The target is 3-dehydroquinate synthase from Lentisphaerota, an enzyme of the shikimate pathway, and the sequence shown may be just one domain of it. The site combines an exposed strand, the helix beside it and a neighbouring helical patch.

Target sequence: MTCQEPETALYLLKEEFCLMNTLTVELGERSYPIVLGDMRECAAMLAEKLSGRSALIVTDENVEQAGHLERLQQALAENDFTDFHALILPPGEEHKNLVTVEQIARTAVSAGLNRRSVMVALSGGVVGDMTGFASAVYMRGIEFIQLPTTLLAAVDSSVGGKTGADLPEGKNLIGAFHQPQLVALDMAVLATLPECEWRNGLAEVVKYGMIMDEKFLSLLEKNTGKLNSFDPDFYCGIIRRCCECKAEVVAGDECEKGRRAILNYGHTVGHAVEKLSNFTLPHGQAVAIGMAAAARLAVKMNMLNAAVEERQNQLLKALKLPTLLPQASNINSIIQTMHSDKKNSNNSITMVLPTAAGAVEVVRNIDEKLLAAALEELLQP

Starting binder, a 64-residue miniprotein: GARVIPFTPENLEAYQKIFNEFEKFKAKLLEVPDDDREKREELMQDFQKKHRELGEKLEEAVRQ

The two are predicted to dock like this:
């Protein structure tokens, strides 16, 4: 089980690993590859980059119980790289905090990591963000590598260099922009991914179609059966396109001072709904609801054709993602929560709104009465 | 809580067995119809049981 484009492997003039699917996040001297392959291919690239250096692999209990830590360790040893330790953290957002980041750093000290050492995240976004942040501050910065193990991490959190942790006051309030040296996905890690985690990432997949690629949106619409089969081989092309989209946006706006904000489509209302659920609503469901709200508002503002809203919402429903607010939602509480969000000022709400399939705009000073009306239409009976 | 595990090259055969069991699981998974969630869960549970048994032996050996 290898690269999904075997015919391209036959014209060897352009690629050293012609069965691997590779793209680049273009950041000049800080550019890095994103590689989609299998565990042995990922480990070979890792071992080459880590030759003569030591590493700390950081993962969680779910990934280890799925066998992926041992698979990585074996594959690294096959490539004559054995100078590594592993740290297995408890899973879950409740552990995404500075105490855990400190524990990663202290483990690095105990394992003897120096300035040339590398931290490796074999994980979803929670451990990936914390490992990246630990690497950003350990000895005033060491290199790190992302090996995503969830669909959400593969298409979103492992690319773009946002690292960090939560504070009691809110999610992702502490961190750093710190780019990895490599993002490598063993496609087979997705074989052990629970359905809820597939759904959790699919909202972000739909987001890329809506924000910047109408042809990708159409591809998703035509392939909902294959998307719902959770076949990693089919998903290789899906993930690649998502990574290309994000890499393009990151290359133009690494620190989110402008266009990178479009990646927040669905996240303004989504984050508020997620927070009001005390984070019991999965991220992907919250984002899907947020995209439905943004589209509903855009139609009310005469920014979006209602047919495009229907395309988005039919796709979300076909992927078993919600388009209505949670039961017993309070509109005023949602809007109040949006005002306190770190991405909005207390004086006004900024949202990313669609203008067409494949196009969005960042809209400041949202009319809150129109927003309330849009949210009312998403209430469950 | 958190666990720190050093890599032990002298136990490489144990890591290889876990890798091979995952490959067997993946091969069986490819034969299951997309909509047969019960069979997919059964295969996952079977693999997890084998991994747990092999992992316990590996952890004991590493502590030696």
């Amino acid at each position: 089980m290898t690269c999904q484009e075997p015919e391209t492997a036959l014209y060897l003039l352009k690629e050293e690993f012609c069965l691997m699917n590779t793209l680049t996040v273009e950041l000049g001297e800080r550019s890095y590859p994103i590689v989609l392959g299998d565990m042995r291919e990922c480990a070979a690239m890792l071992a080459e980059k880590l030759s003569g250096r030591s590493a700390l692999i950081v993962t969680d209990e779910n990934v280890e119980q799925a066998g992926h830590l041992e698979r990585l360790q074996q594959a690294l040893a096959e490539n004559d790289f054995t100078d590594f330790h592993a740290l297995i953290l408890p899973p879950g957002e409740e552990h995404k905090n500075l105490v855990t980041v400190e524990q990663i750093a202290r483990t690095a000290v105990s394992a003897g990591l120096n300035r040339r050492s590398v931290m490796v995240a074999l994980s979803g976004g929670v451990v990936g963000d914390m490992t990246g942040f630990a690497s950003a501050v350990y000895m005033r910065g060491i290199e790190f590598i992302q090996l995503p193990t969830t669909l959400l991490a593969a298409v979103d959190s492992s690319v773009g260099g946002k690292t960090g942790a939560d504070l009691p006051e809110g999610k992702n309030l502490i961190g750093a922009f710190h780019q990895p040296q490599l993002v490598a996905l063993d496609m087979a890690v997705l074989a052990t991914l629970p359905e809820c985690e597939w759904r959790n990432g699919l909202a972000e997949v739909v987001k890329y179609g809506m924000i910047m690629d109408e042809k990708f949106l159409s591809l998703l619409e035509k392939n909902t059966g294959k998307l719902n089969s959770f076949d990693p081989d089919f998903y290789c092309g899906i993930i690649r396109r998502c990574c290309e989209c994000k890499a393009e946006v990151v290359a133009g706006d690494e620190c989110e001072k402008g266009r990178r904000a479009i990646l927040n489509y669905g996240h303004t209302v989504g984050h508020a709904v997620e927070k009001l659920s005390n984070f019991t609503l999965p991220h992907g469901q919250a984002v899907a609801i947020g995209m439905a709200a943004a589209a509903r508002l855009a139609v009310k503002m005469n920014m979006l054709n209602a047919a495009v809203e229907e395309r988005q919402n039919q796709l979300l429903k076909a992927l078993k993602l919600p388009t209505l607010l949670p039961q017993a939602s309070n509109i005023n509480s949602i809007i109040q929560t949006m005002h306190s969000d770190k991405k909005n000022s207390n004086n006004s709400i900024t949202m990313v709104l669609p203008t067409a399939a494949g196009a969005v705009e960042v809209v400041r000073n949202i009319d809150e009465k129109l927003l309330a009306a849009a949210l009312e239409e998403l209430l469950q009976p | 809580g958190a666990r720190v595990i050093p890599f032990t090259p002298e136990n490489l055969e144990a890591y290889q067995k876990i890798f091979n069991e995952f490959e067997k699981f993946k091969a069986k998974l490819l034969e299951v119809p997309d909509d047969d969630r019960e069979k997919r869960e059964e295969l996952m549970q079977d693999f997890q049981k084998k991994h747990r048994e092999l992992g316990e032996k590996l952890e004991e050996a590493v502590r030696q």

The binder's opening strand pairs with target A86 and I88, while its two helices cover the surface around target E64 to Q74 and T192. All structures and outcomes here are unverified computer predictions, with nothing measured. Each step alters the parent sequence, meaning the best design so far.

Problem: Does the Y15->R variant lose or gain affinity relative to the parent sequence?

Solution: It is predicted to lose a great deal. Y15, on the binder's first helix, lies against target E70, Q73 and Q74. Arginine hydrogen bonds to Q73 but leaves Q74, and binder V4 and F7 lose packing too. A flexible, charged chain seems a poor replacement for a hydrophobic surface here.

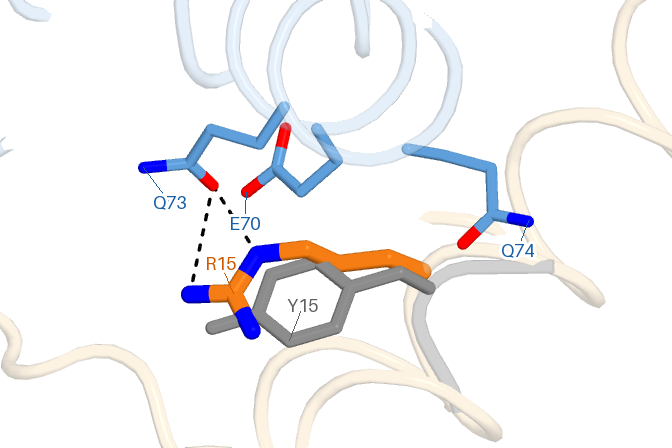
Y15->R beside target E70, Q73 and Q74, with the old side chain gray, the new one orange and target residues blue. Only one of the repeated predictions is pictured each time, with dashes for its possible hydrogen bonds; a bond that most other predictions lack is treated as absent in the text.

Problem: Would F19->M make a stronger or a weaker candidate?

Solution: Much weaker, the model suggests. Binder F19, one helical turn along, nestles among target M39, R40, R71 and Q74. Methionine reaches only the last two, so it is probably too slender to fill the space.

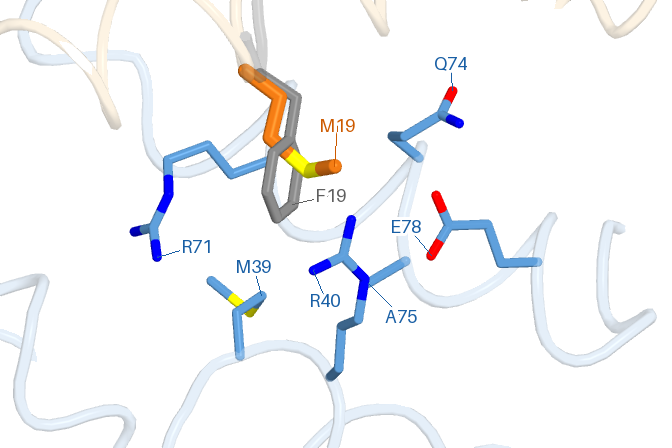
F19->M among target M39, R40, R71 and Q74.

Problem: Would the I5->E + F19->W variant bind less well than the parent sequence?

Solution: Yes, far less well, as modelled. Tryptophan keeps the ring's contacts and adds target A75. On the binder's strand, glutamate preserves the backbone bond to target A86 and the contact with I88, but brings negative charge near target E64 and E70. Repulsion is plausible, although this step cannot separate the two substitutions.

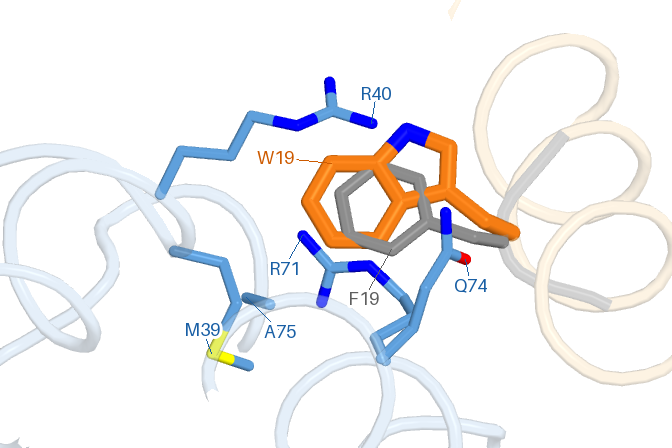
F19->W among target M39, R40, R71, Q74 and A75.

Problem: True or false: H51->Y strengthens binding.

Solution: False; predicted binding gets weaker. H51, on the binder's second helix, hydrogen bonds to target E70 and the backbones of E64 and Q65. Tyrosine trades the Q65 bond for one to the E64 side chain. The compact histidine may suit this polar spot better, but the contacts give no clear reason.

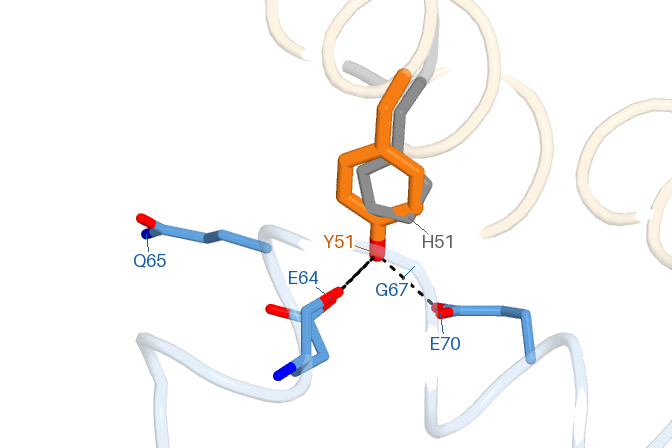
H51->Y near target E64, Q65, G67 and E70.

Problem: Does the P6->E + F22->Q variant bind more tightly than the parent sequence?

Solution: No; binding is expected to be far weaker, and the model cannot place the binder reliably. In the parent, strand residue P6 only grazes target H85, whereas F22 on the first helix rests against target H68, R71 and A188. Losing that ring is the likelier cause, though neither substitution is tested alone.

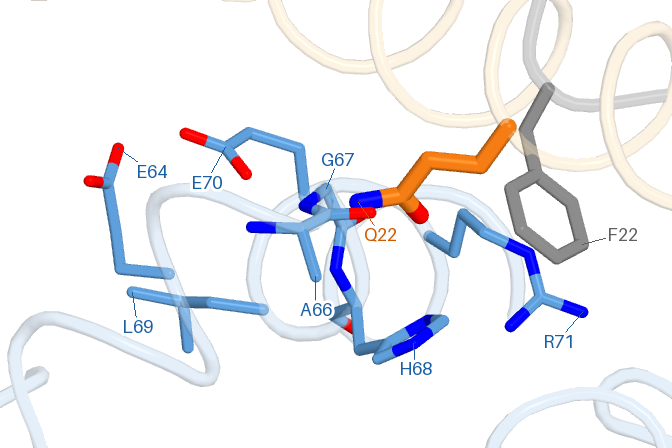
F22->Q near target H68 and R71, with the variant laid onto the parent's pose.

Problem: Is affinity gained or lost with Y15->L?

Solution: Neither, by prediction, so the parent sequence stays. Leucine covers target E70, Q73 and Q74 just as tyrosine does. This suggests that hydrophobic coverage matters more here than the ring or its hydroxyl.

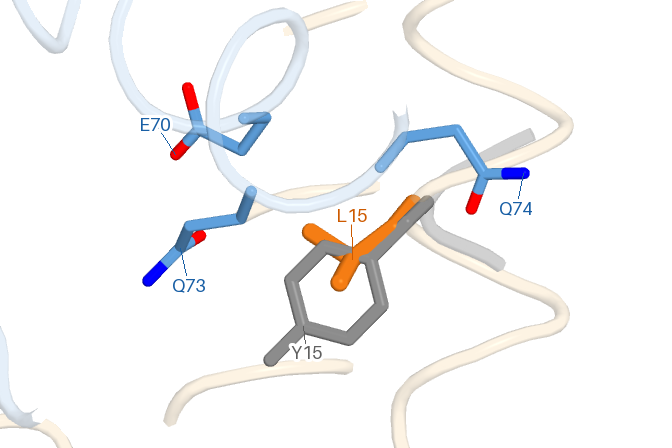
Y15->L beside target E70, Q73 and Q74.

Problem: Is A2->I + R3->F a stronger or a weaker candidate?

Solution: Far weaker, the prediction says. Near the binder's tip, isoleucine merely brushes target L87 and Q103, much as alanine does. Phenylalanine leans on target I88 but loses the backbone hydrogen bond that R3 makes to it. Disturbed strand pairing may be responsible, and either substitution could contribute.

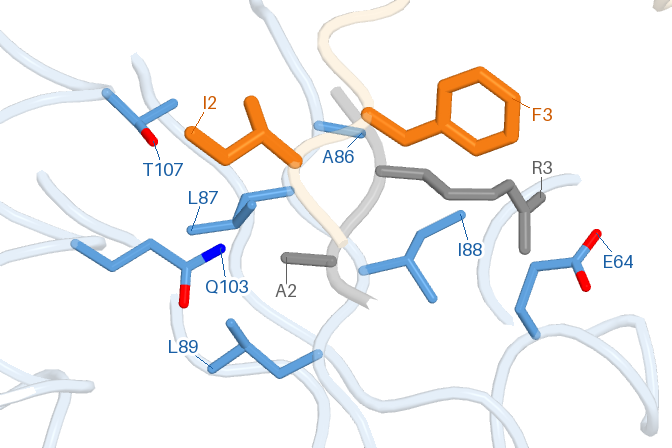
A2->I + R3->F near target L87, I88 and Q103.

Problem: Would I18->Y + F19->W bind less well than the parent sequence?

Solution: Yes, much less well in the model. On the first helix, Y18 touches only target E70, as isoleucine does, and W19 again adds target A75. Binder F7, Q16 and H51 each lose a contact. Two enlarged neighbours may unsettle the helix's fit, but this step cannot assign the blame.

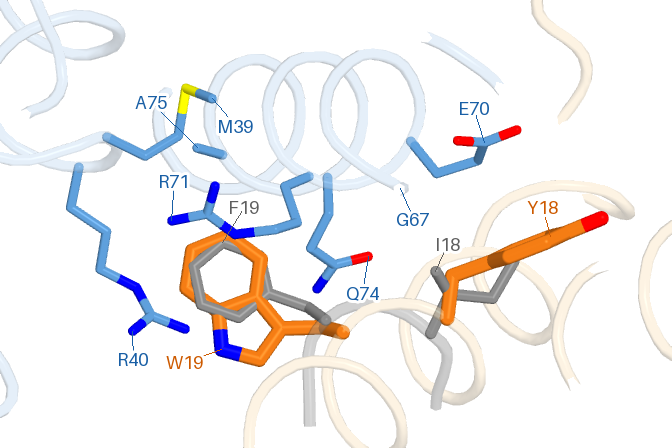
I18->Y + F19->W near target M39, R40, E70, R71, Q74 and A75.

Problem: True or false: Y15->L + F22->W strengthens binding.

Solution: False; computed binding falls sharply. W22 meets the same target residues as phenylalanine, H68, R71 and A188, while L15 now misses target Q74 and binder F7 slips off target Q73 and A77. Since Y15->L alone is neutral, the bulkier ring at 22, or the combination, is the likely problem.

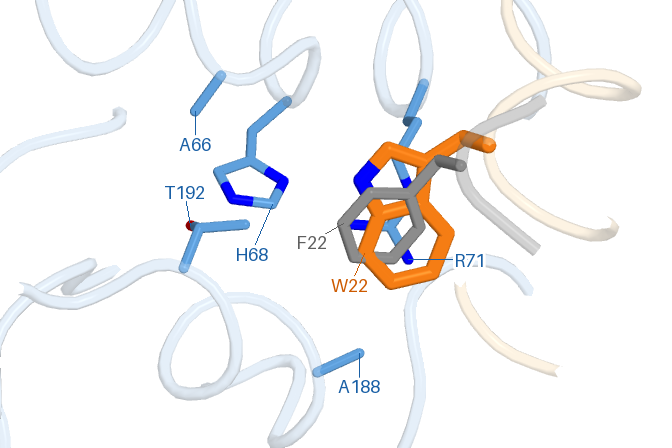
F22->W near target H68, R71 and A188.

Problem: Does the F19->Q variant hold the target more tightly?

Solution: No; its predicted hold is far weaker. Glutamine hydrogen bonds to target R71 but gives up the ring's packing against M39, R40, R71 and Q74. As with methionine, the space appears to need a broad, flat side chain, and a polar bond does not compensate.

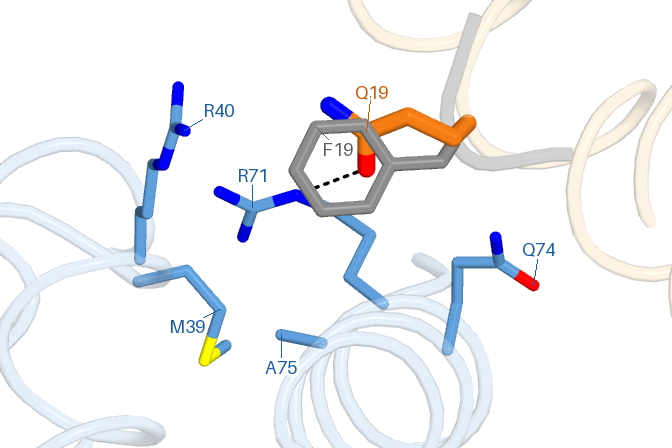
F19->Q among target M39, R40, R71 and Q74.

Problem: Does P6->Q + D34->I lose or gain affinity?

Solution: It gains predicted affinity and becomes the parent sequence. In the loop between the binder's helices, D34 touches only target S229, whereas isoleucine also reaches W198 and N228. An uncharged, branched side chain plausibly suits the tryptophan's nonpolar surface. On the strand, Q6 settles against target H85, which proline hardly reaches. Either substitution, or both, may supply the gain.

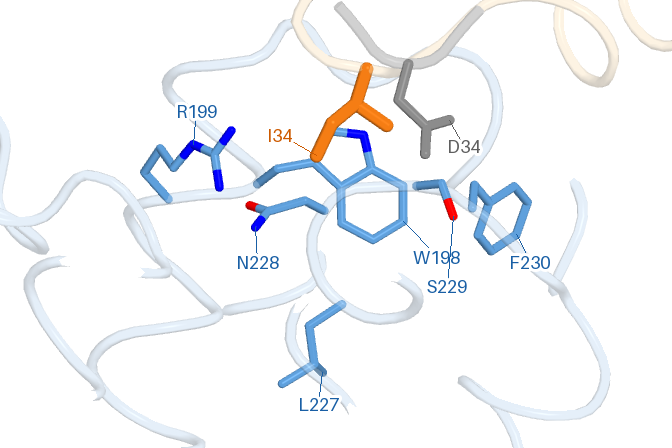
D34->I near target W198, N228 and S229, with the old binder laid onto the new pose.

Problem: Would G1->A + Q6->D be a stronger or a weaker candidate?

Solution: Neither; it seems equivalent in the model and is not kept. The binder's first residue only skims target E61 and I88 in either form. Aspartate at 6 exchanges packing on target H85 for a hydrogen bond to it. Both positions appear fairly tolerant.

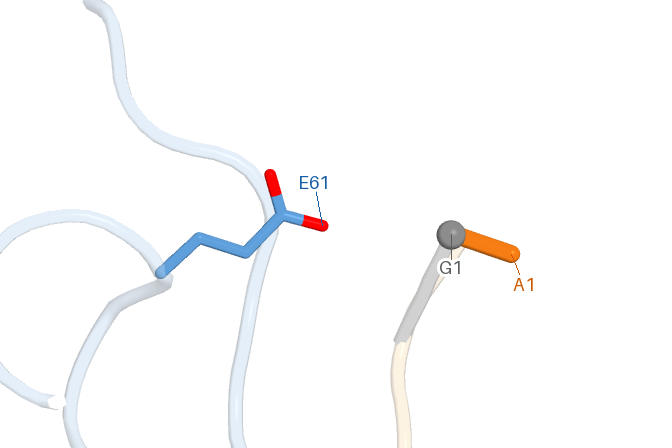
G1->A beside target E61.

Problem: Would the K26->Y variant bind less well than the parent sequence?

Solution: Yes, by a wide predicted margin. K26, on the first helix, rests on target A188. Tyrosine instead contacts target H68, R71 and T192, and hydrogen bonds to H68 and the A66 backbone. Further back along the helix, however, binder Q16 loses target Q74 and I18 loses E70. The ring may win its local contacts by shifting the helix.

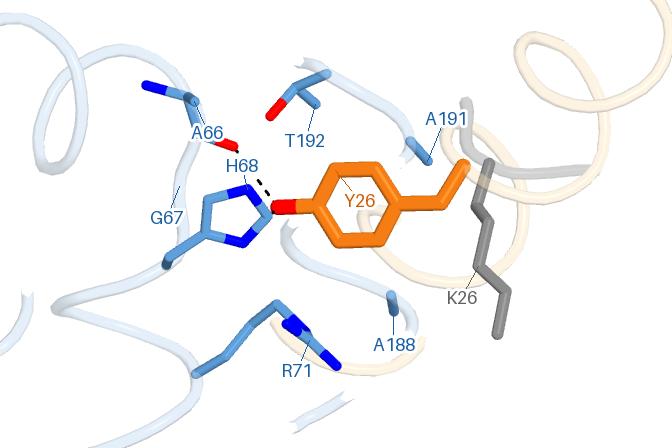
K26->Y near target A66, H68, R71, A188 and T192.

Problem: True or false: Q16->D strengthens binding.

Solution: False; modelled binding weakens. Q16, on the first helix, both lies against and hydrogen bonds to target Q74. The shorter aspartate keeps only the bond and sits near target E78, which probably repels it. Binder L30 and I34 also lose some packing.

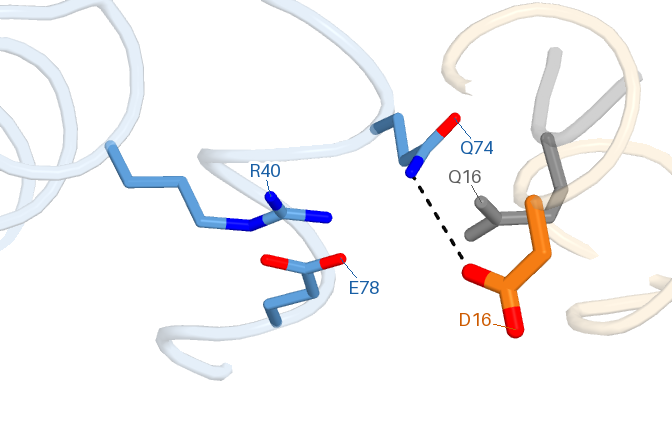
Q16->D near target R40, Q74 and E78.

Problem: Does Y15->H + I34->Q bind more tightly than the parent sequence?

Solution: No; binding is predicted to be much weaker. Histidine keeps the parent's hydrogen bond to target Q73 but, like arginine, leaves Q74. Glutamine in the loop bonds to the target S229 backbone while losing W198 and N228. Both substitutions give up packing for a more polar side chain, so their shares of the loss are unclear.

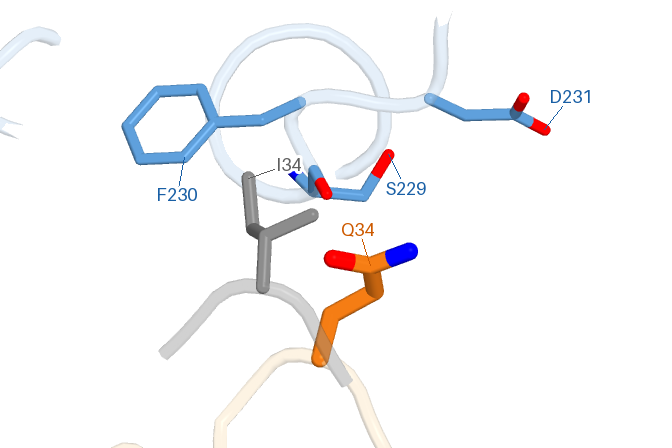
I34->Q near target S229 and F230, with the old binder laid onto the new pose.

Problem: Does F19->W lose or gain affinity relative to the parent sequence?

Solution: It is predicted to gain, and it is kept. In this parent, F19 contacts target R40, R71 and Q74. Tryptophan adds M39 and A75, apparently filling the space better, although binder Q16 loses its packing on target Q74. The earlier losses with W19 may therefore stem from I5->E and I18->Y, though the parent sequence has also changed since then.

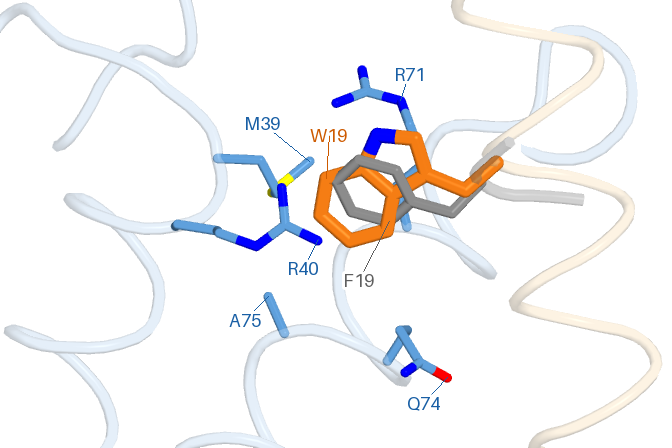
F19->W among target M39, R40, R71, Q74 and A75.

The best design carries P6->Q + F19->W + D34->I. It has a confidently modelled interface and is predicted to bind far better than the start.

Final sequence: GARVIQFTPENLEAYQKIWNEFEKFKAKLLEVPIDDREKREELMQDFQKKHRELGEKLEEAVRQ

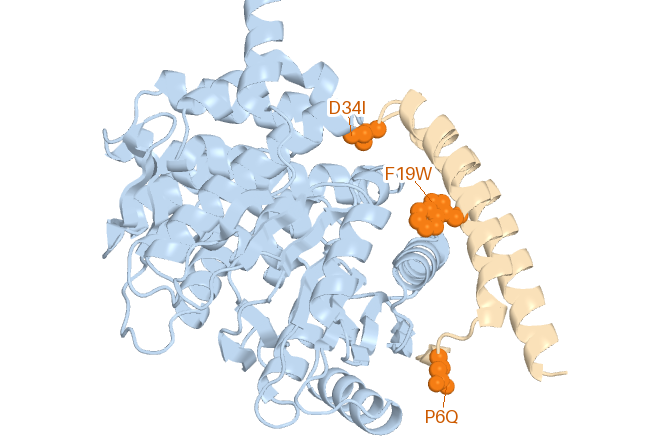
The final complex, with the target pale blue, the binder pale orange and side chains that differ from the start as orange spheres.

The predictions favor a binder whose positions 3 and 5 keep their backbone pairing with target I88 and A86, and whose first helix presents closely fitted hydrophobic side chains. That means tryptophan at 19, between target M39, R40, R71, Q74 and A75; phenylalanine at 22, against target H68, R71 and A188; and tyrosine or leucine at 15, covering through to target Q74. Histidine is preferred to tyrosine at 51, beside target E64 and E70. Isoleucine at 34, against target W198, also looks favorable, although it is never tested alone.

The predictions disfavor acidic residues near the target's glutamates, as at binder 16 and probably 5, along with slimmer side chains at 19 and added bulk at 26 and perhaps at 18 and 22. A new hydrogen bond seldom appears to make up for lost packing at the core of this interface.